Client: How does a binder grip a site where greasy side chains sit beside charged and polar ones? My target is a YCII-related domain-containing protein from the Terrabacteria group, possibly just one domain of it, and my binder is a nanobody.

Target: MNQWLYRFTPGPRPELARGEGWTEADELVAAAHGEYLREAAEDGTVIMAGRSQDGVGPAMVVFAAADEADARAFMEGDPFVSSGLFGAELHPYRVAFWSNPAE

Starting nanobody: QVQLQESGGGLVQPGGSLRLSCAASGRISRIVYGSWFRQAPGKEREFVATASFTDGSTFYADSVQGRFTVSRDNAKNTVYLQMNSLKPEDTAVYYCAIDDEDNYSLFAYYWGQGTQVTVSS

Predicted structure:
Amino acid sequence: MNQWLYRFTPGPRPELARGEGWTEADELVAAAHGEYLREAAEDGTVIMAGRSQDGVGPAMVVFAAADEADARAFMEGDPFVSSGLFGAELHPYRVAFWSNPAE
Amino acid sequence: QVQLQESGGGLVQPGGSLRLSCAASGRISRIVYGSWFRQAPGKEREFVATASFTDGSTFYADSVQGRFTVSRDNAKNTVYLQMNSLKPEDTAVYYCAIDDEDNYSLFAYYWGQGTQVTVSS
């Protein structure tokens, strides 16, 4: 199956990426976003998702989808994206190396 | 559910030192990173330092490199910030942030209430 990457980009409140200004409603969206990615990782759709720990590096998701339409639907289904809290950029991707030697 | 208690802030003269502590309690599975941020009045909150609870590796903002040391104690669920050679521009509220392995949100941390550090002559 083809592999894709999306990375988060600033939304209309860019201070959120710096940990500032999160409302209770925003935190509910964050919880839903976390569940979205957790469930997708458990079913094998998400290969990895993560963020930098220095406040400046990227937050991104590497995942499997059959084609661009399915990849875009998955990205748009992320509550951070669907709510408009953040934008995201989709790229076709290749996982060239992986440390899990299951095969 | 998760409480973070920061301590060690205060008033200090330029060139002085302070040691901040942040103890995490409540329903924590395993801390993976402990971090410090700071916010001066009228400014955006900014990253200061982070420590991995996995291997103790550290990373610092350029503005504090060489003056501040972040560390952790896994047994106490505590992250520390040793602040040396303090300058007036270090004056801020310092916030602890904890990222545990059950936090699946890409932009959320557990946050402390903040502790004031004031550097003035």

Consultant: It has to bury the greasy surface without leaving polar groups unpartnered. Initially the binder's CDR3 loop sets L106 and F107 against a hydrophobic patch including target F8, L37, F80 and F86, while binder D99 pairs with target R51 and Q53. Numbering is sequential along each chain, rather than an antibody scheme. Every structure and outcome here comes from computation, not from an assay.

Client: With Y33F in the binder's CDR1, how does binding compare with the start?

Consultant: It is predicted to be comparable. Either ring rests against target Q53, so the hydroxyl seems dispensable. The start remains the working design.

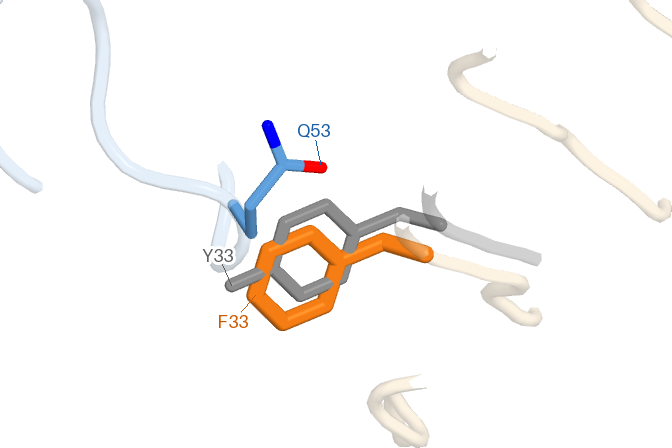
Y33F beside target Q53, with the old side chain gray, the new one orange and target residues blue. Only one of the repeated predictions is pictured each time, with dashes for its possible hydrogen bonds; some don't hold up in repeat predictions, and the text doesn't count them.

Client: Does Y33N+N103T+Y109T strengthen binding?

Consultant: No, predicted binding weakens. Binder Y33 lay against target Q53, while CDR3 residues N103 and Y109 grazed target R51. Losing two rings may remove support, but the mutant has no reliable pose to confirm that.

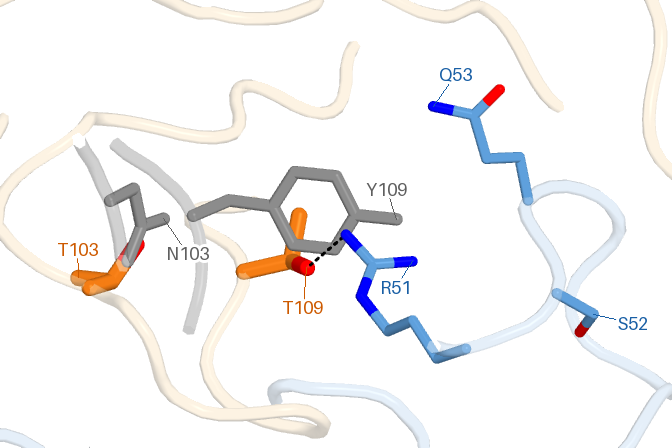
Y109T and N103T near target R51, S52 and Q53.

Client: Is Y104T+L106F+Y109K, all in CDR3, a weaker or stronger partner?

Consultant: Weaker, the prediction suggests, and its placement is uncertain. Binder Y104 covered target G34 and R38, and L106 sat among target F8, H33 and L37. Lysine at 109 could also be repelled by target R51, but these edits cannot be separated.

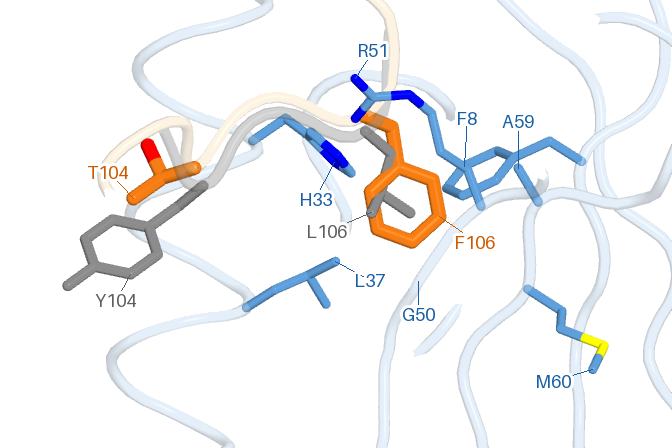
L106F and Y104T with target F8, H33, L37 and R51.

Client: Where does S105D stand against the working design?

Consultant: Behind it in predicted binding. The serine made a backbone hydrogen bond to target R51, and the mutant yields no trustworthy pose. A charge may be costly so near the hydrophobic patch.

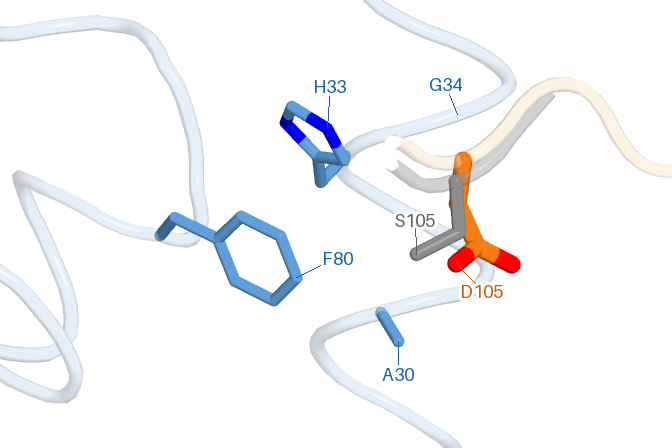
S105D near target A30, H33, G34 and F80.

Client: Is Y33L+F59L+F107L enhancing, neutral or detrimental?

Consultant: Neutral for predicted affinity, so nothing carries forward. Binder L33 still meets target Q53, while L59 in CDR2 gives up target D54. L107 keeps target F8, A59, F80 and F86 but loses A17. Binder E44 loses its salt bridge to target R18, and R45 gains a hydrogen bond to that residue's backbone. Apparently none of the three rings is essential.

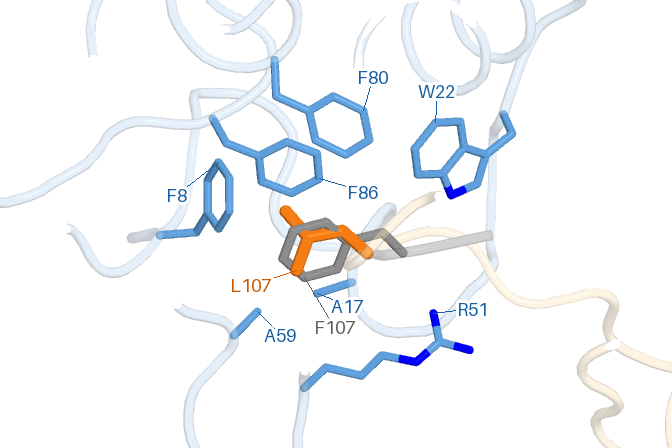
F107L among target F8, A17, A59, F80 and F86.

Client: After Y104L+S105N+Y109F, how well does it bind?

Consultant: Probably better, by the prediction, and this becomes the working design. Binder L104 retains target G34 and R38. N105 keeps the backbone bond to target R51 and adds contact with A30, and F109 lies against target R51 and Q53, which tyrosine only brushed. These gains may outweigh binder L106 losing target F8, L37 and its bond to H33, though no single edit can yet take credit.

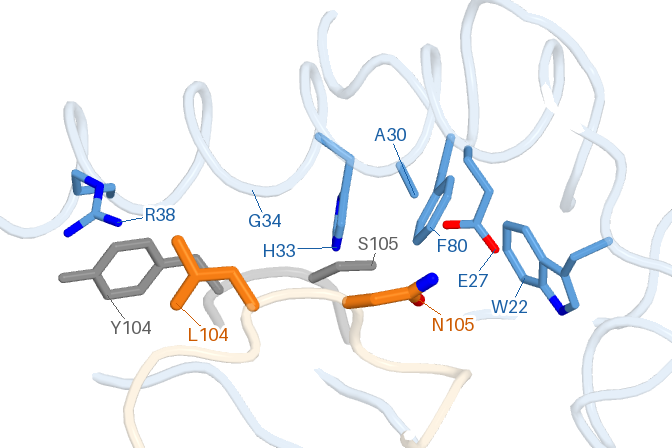
S105N and Y104L near target A30, H33, G34 and R38.

Client: How does Y33N+F59L+N103G compare with that?

Consultant: It is expected to bind worse and cannot be placed with confidence. Binder Y33 leaned on target Q53, while F59 and N103 had only glancing contacts. Both mutants carrying Y33N fall behind, hinting that 33 prefers a larger, less polar side chain, but glycine could also loosen CDR3.

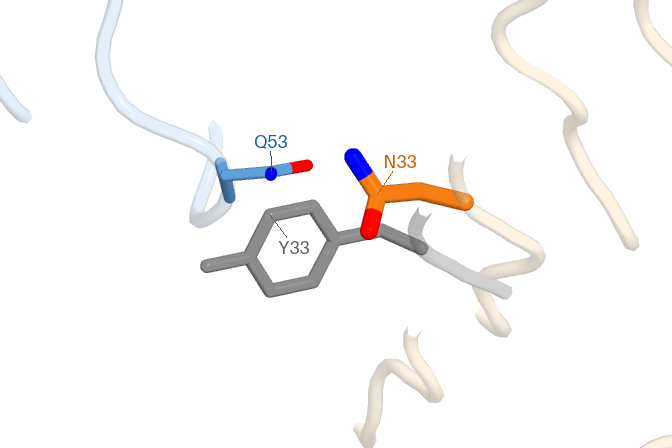
Y33N beside target Q53.

Client: Does S35Q+L104S strengthen binding?

Consultant: No, modelled binding gets weaker. Q35 in CDR1 gains a hydrogen bond to target Q53, but binder S104 only skims the helix around target G34 and loses R38. Glycine leaves a helix face exposed, and serine is plausibly too small to cover it.

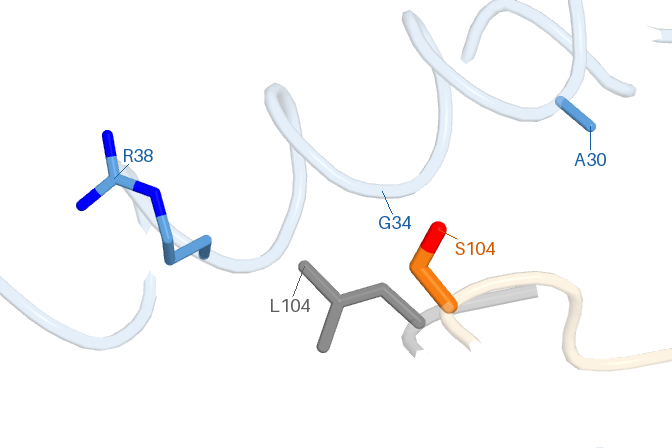
L104S near target A30, G34 and R38.

Client: Is the reversion N105S a weaker or stronger partner?

Consultant: Weaker, as computed. Serine keeps the backbone bond to target R51 but loses A30, and binder L106 regaining target F8 and L37 does not compensate. This isolates asparagine as a contributor, perhaps through its longer reach.

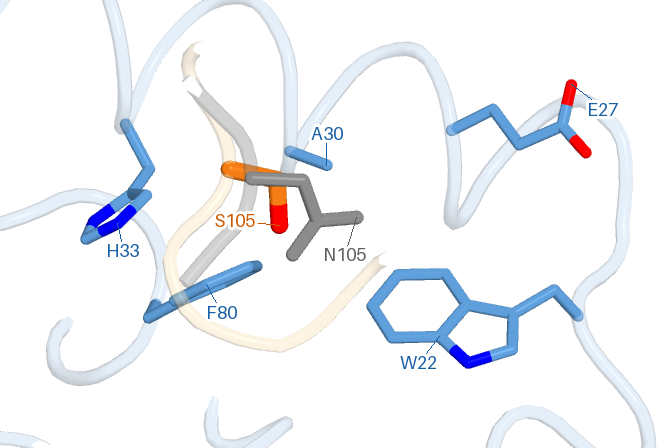
N105S near target A30, H33 and F80.

Client: Where does F59L+L106F stand?

Consultant: Behind the working design in the prediction. Binder L59 loses a marginal contact with target D54. F106 touches more than leucine did, adding target F8, L37 and A49 among others, yet binder A108 loses its backbone bond to target R51. The ring may displace the loop, although its effect is not isolated.

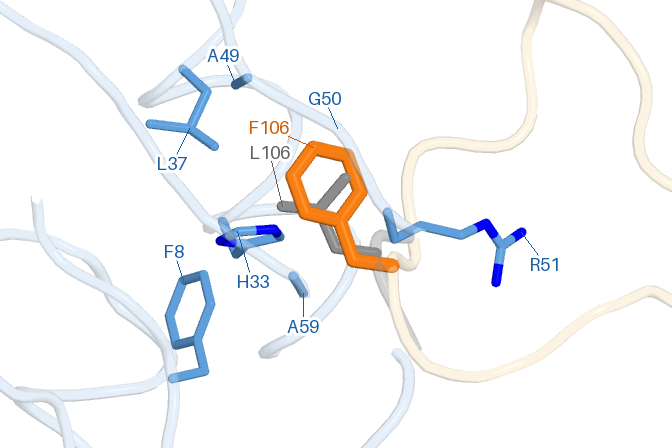
L106F among target F8, H33, L37, A49, G50 and R51.

Client: How would you classify F107I+F109D?

Consultant: Enhancing for predicted affinity, making it the working design. Binder I107 keeps target F8, A17, F80 and F86, losing A59. D109 trades packing on target R51 and Q53 for a salt bridge with R51. Either a better hydrophobic fit or the charge pair could be responsible.

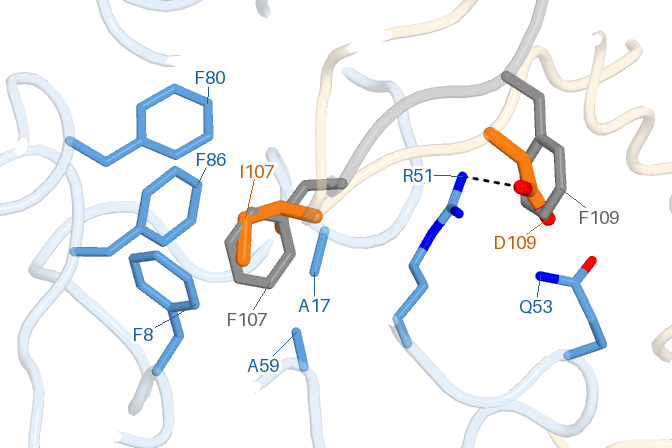
F107I and F109D with target F8, A17, R51, Q53, F80 and F86.

Client: After S35T+F59I+A108E, how well does it bind?

Consultant: Far less well, the prediction says, with no dependable pose. Binder S35 and F59 hardly met the target, whereas A108 nestled against target W22. A long, charged glutamate may not fit there, though the other edits could contribute.

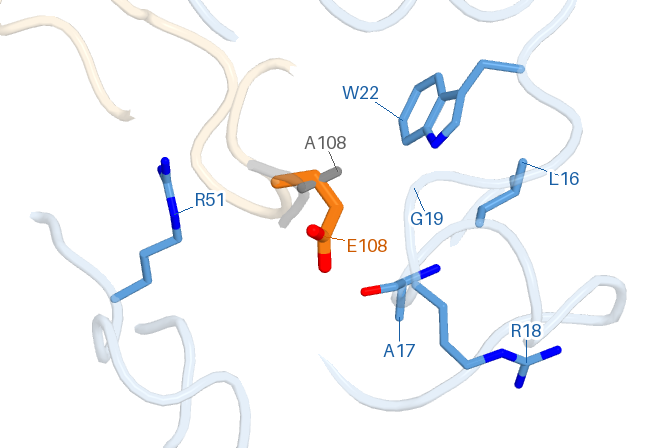
A108E near target A17, R18, W22 and R51.

Client: How does I107Y+D109E compare?

Consultant: Its predicted binding is much worse. Binder Y107 meets target W22 and F80 but loses F8, A17 and F86, and E109 loses the salt bridge to target R51. Since phenylalanine fitted at 107, the hydroxyl may be unwelcome in that greasy pocket, but both edits forfeit contacts.

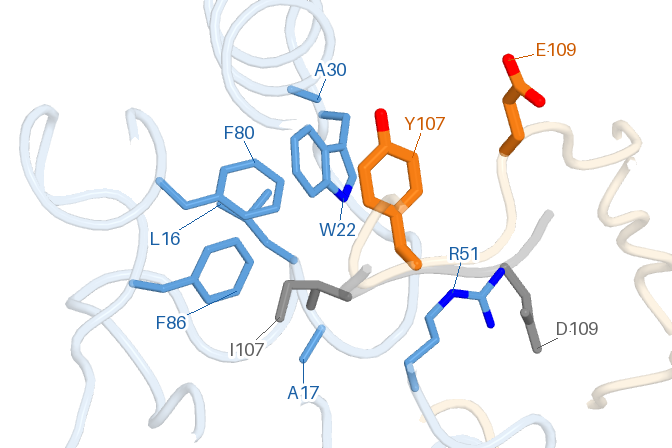
I107Y and D109E with target A17, W22, R51, F80 and F86.

Client: Does T50Q+N105I strengthen binding?

Consultant: No, computed binding is far weaker, and the pose is unresolved. T50 in CDR2 just grazed target Q53, and binder N105 lay against target F80. Branched isoleucine might distort the loop, but the contacts cannot settle which edit matters.

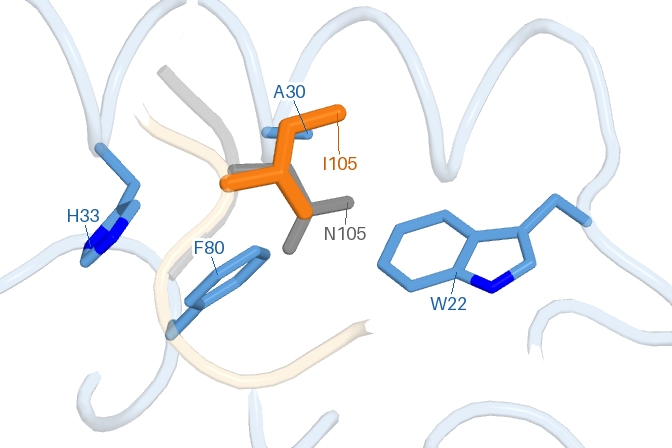
N105I near target W22, A30, H33 and F80.

Client: Is N105S+L106F+I107F a weaker or stronger partner?

Consultant: Much weaker in the model, with no convincing placement. The three original side chains together covered target F8, H33, L37, F80 and F86. Serine has already fared worse than asparagine, and two adjacent rings could crowd the patch.

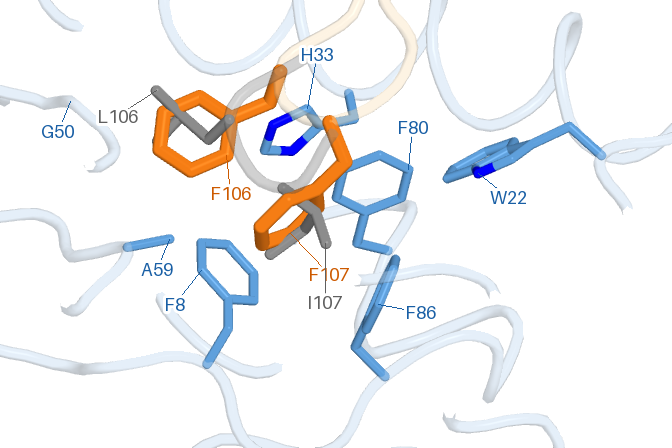
L106F and I107F with target F8, H33, F80 and F86.

Client: Where does D109F stand?

Consultant: Ahead in predicted binding, so it becomes the working design. The salt bridge to target R51 gives way to packing on R51 and Q53, and binder I107 gains a backbone bond to R51. A ring can lie along arginine without the cost of stripping water from a carboxylate, and binder D99 already supplies a countercharge. The earlier gain from F107I+F109D therefore points to isoleucine.

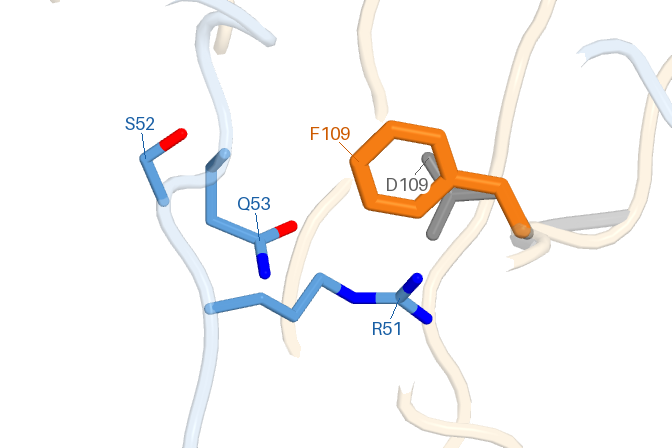
D109F beside target R51, S52 and Q53.

Client: Is T50R+D99S+N103I enhancing, neutral or detrimental?

Consultant: Strongly detrimental to predicted affinity, leaving no credible pose. Binder T50 and N103 made only faint contacts, but D99 held a salt bridge to target R51 and a hydrogen bond to Q53. Removing it while adding a positive charge is a likely, unproven cause.

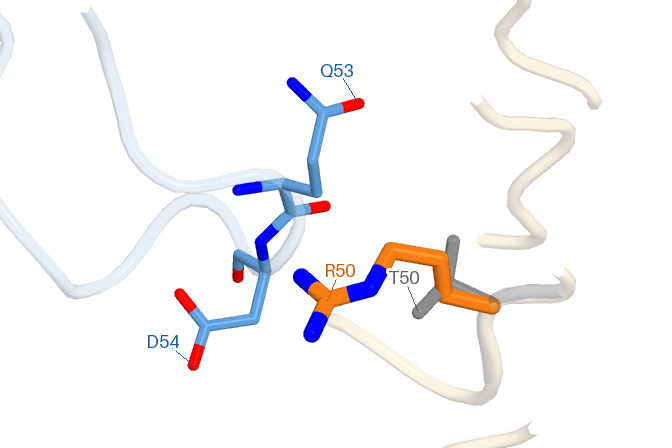
T50R near target Q53 and D54, with the mutant laid onto the working design's pose.

Client: After N105F, how well does it bind?

Consultant: Far less well, as modelled. Asparagine rested on target F80 and bonded to R51 through the backbone, whereas phenylalanine only brushes them. Binder L106 and I107 lose backbone bonds to target H33 and R51 respectively, and I107 loses target F8. The ring seems too bulky for the loop to seat.

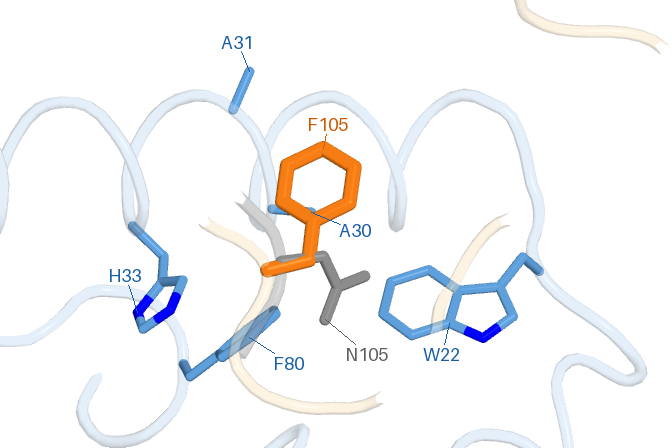
N105F near target W22, A30, H33 and F80.

Client: Which design is best overall?

Consultant: The one carrying Y104L+S105N+F107I+Y109F. It is predicted to bind far better than the start, with a confidently modelled interface.

Final nanobody: QVQLQESGGGLVQPGGSLRLSCAASGRISRIVYGSWFRQAPGKEREFVATASFTDGSTFYADSVQGRFTVSRDNAKNTVYLQMNSLKPEDTAVYYCAIDDEDNLNLIAFYWGQGTQVTVSS

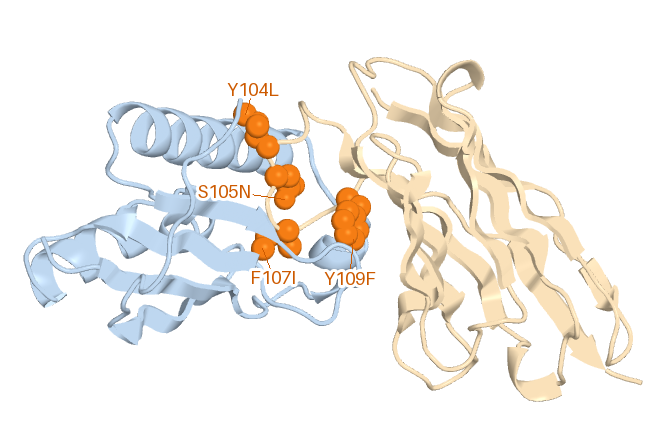
The final complex, with the target pale blue, the binder pale orange and side chains that differ from the start as orange spheres.

Client: What does this target want from a binder?

Consultant: The predictions favor a closely fitted CDR3, with backbone hydrogen bonds from binder residues 105 through 108 to target R51. They favor leucine at 106 against target F8, H33 and L37, and isoleucine at 107 against target F8, A17, F80 and F86. At 105 they prefer neutral, modestly sized asparagine, and at 109 phenylalanine over aspartate, despite the available salt bridge.

With less direct evidence, they favor keeping binder D99 paired with target R51 and Q53, a sizeable hydrophobic residue at 104 over target G34, and small A108 beside target W22. Binder position 33 accepts tyrosine, phenylalanine and apparently leucine.

They argue against aspartate or phenylalanine at 105. Phenylalanine at 106, tyrosine at 107, glutamate at 108 and asparagine at 33 also look risky, though each appears only alongside other edits. An extra contact seems worth little if it disturbs the loop's backbone bonds.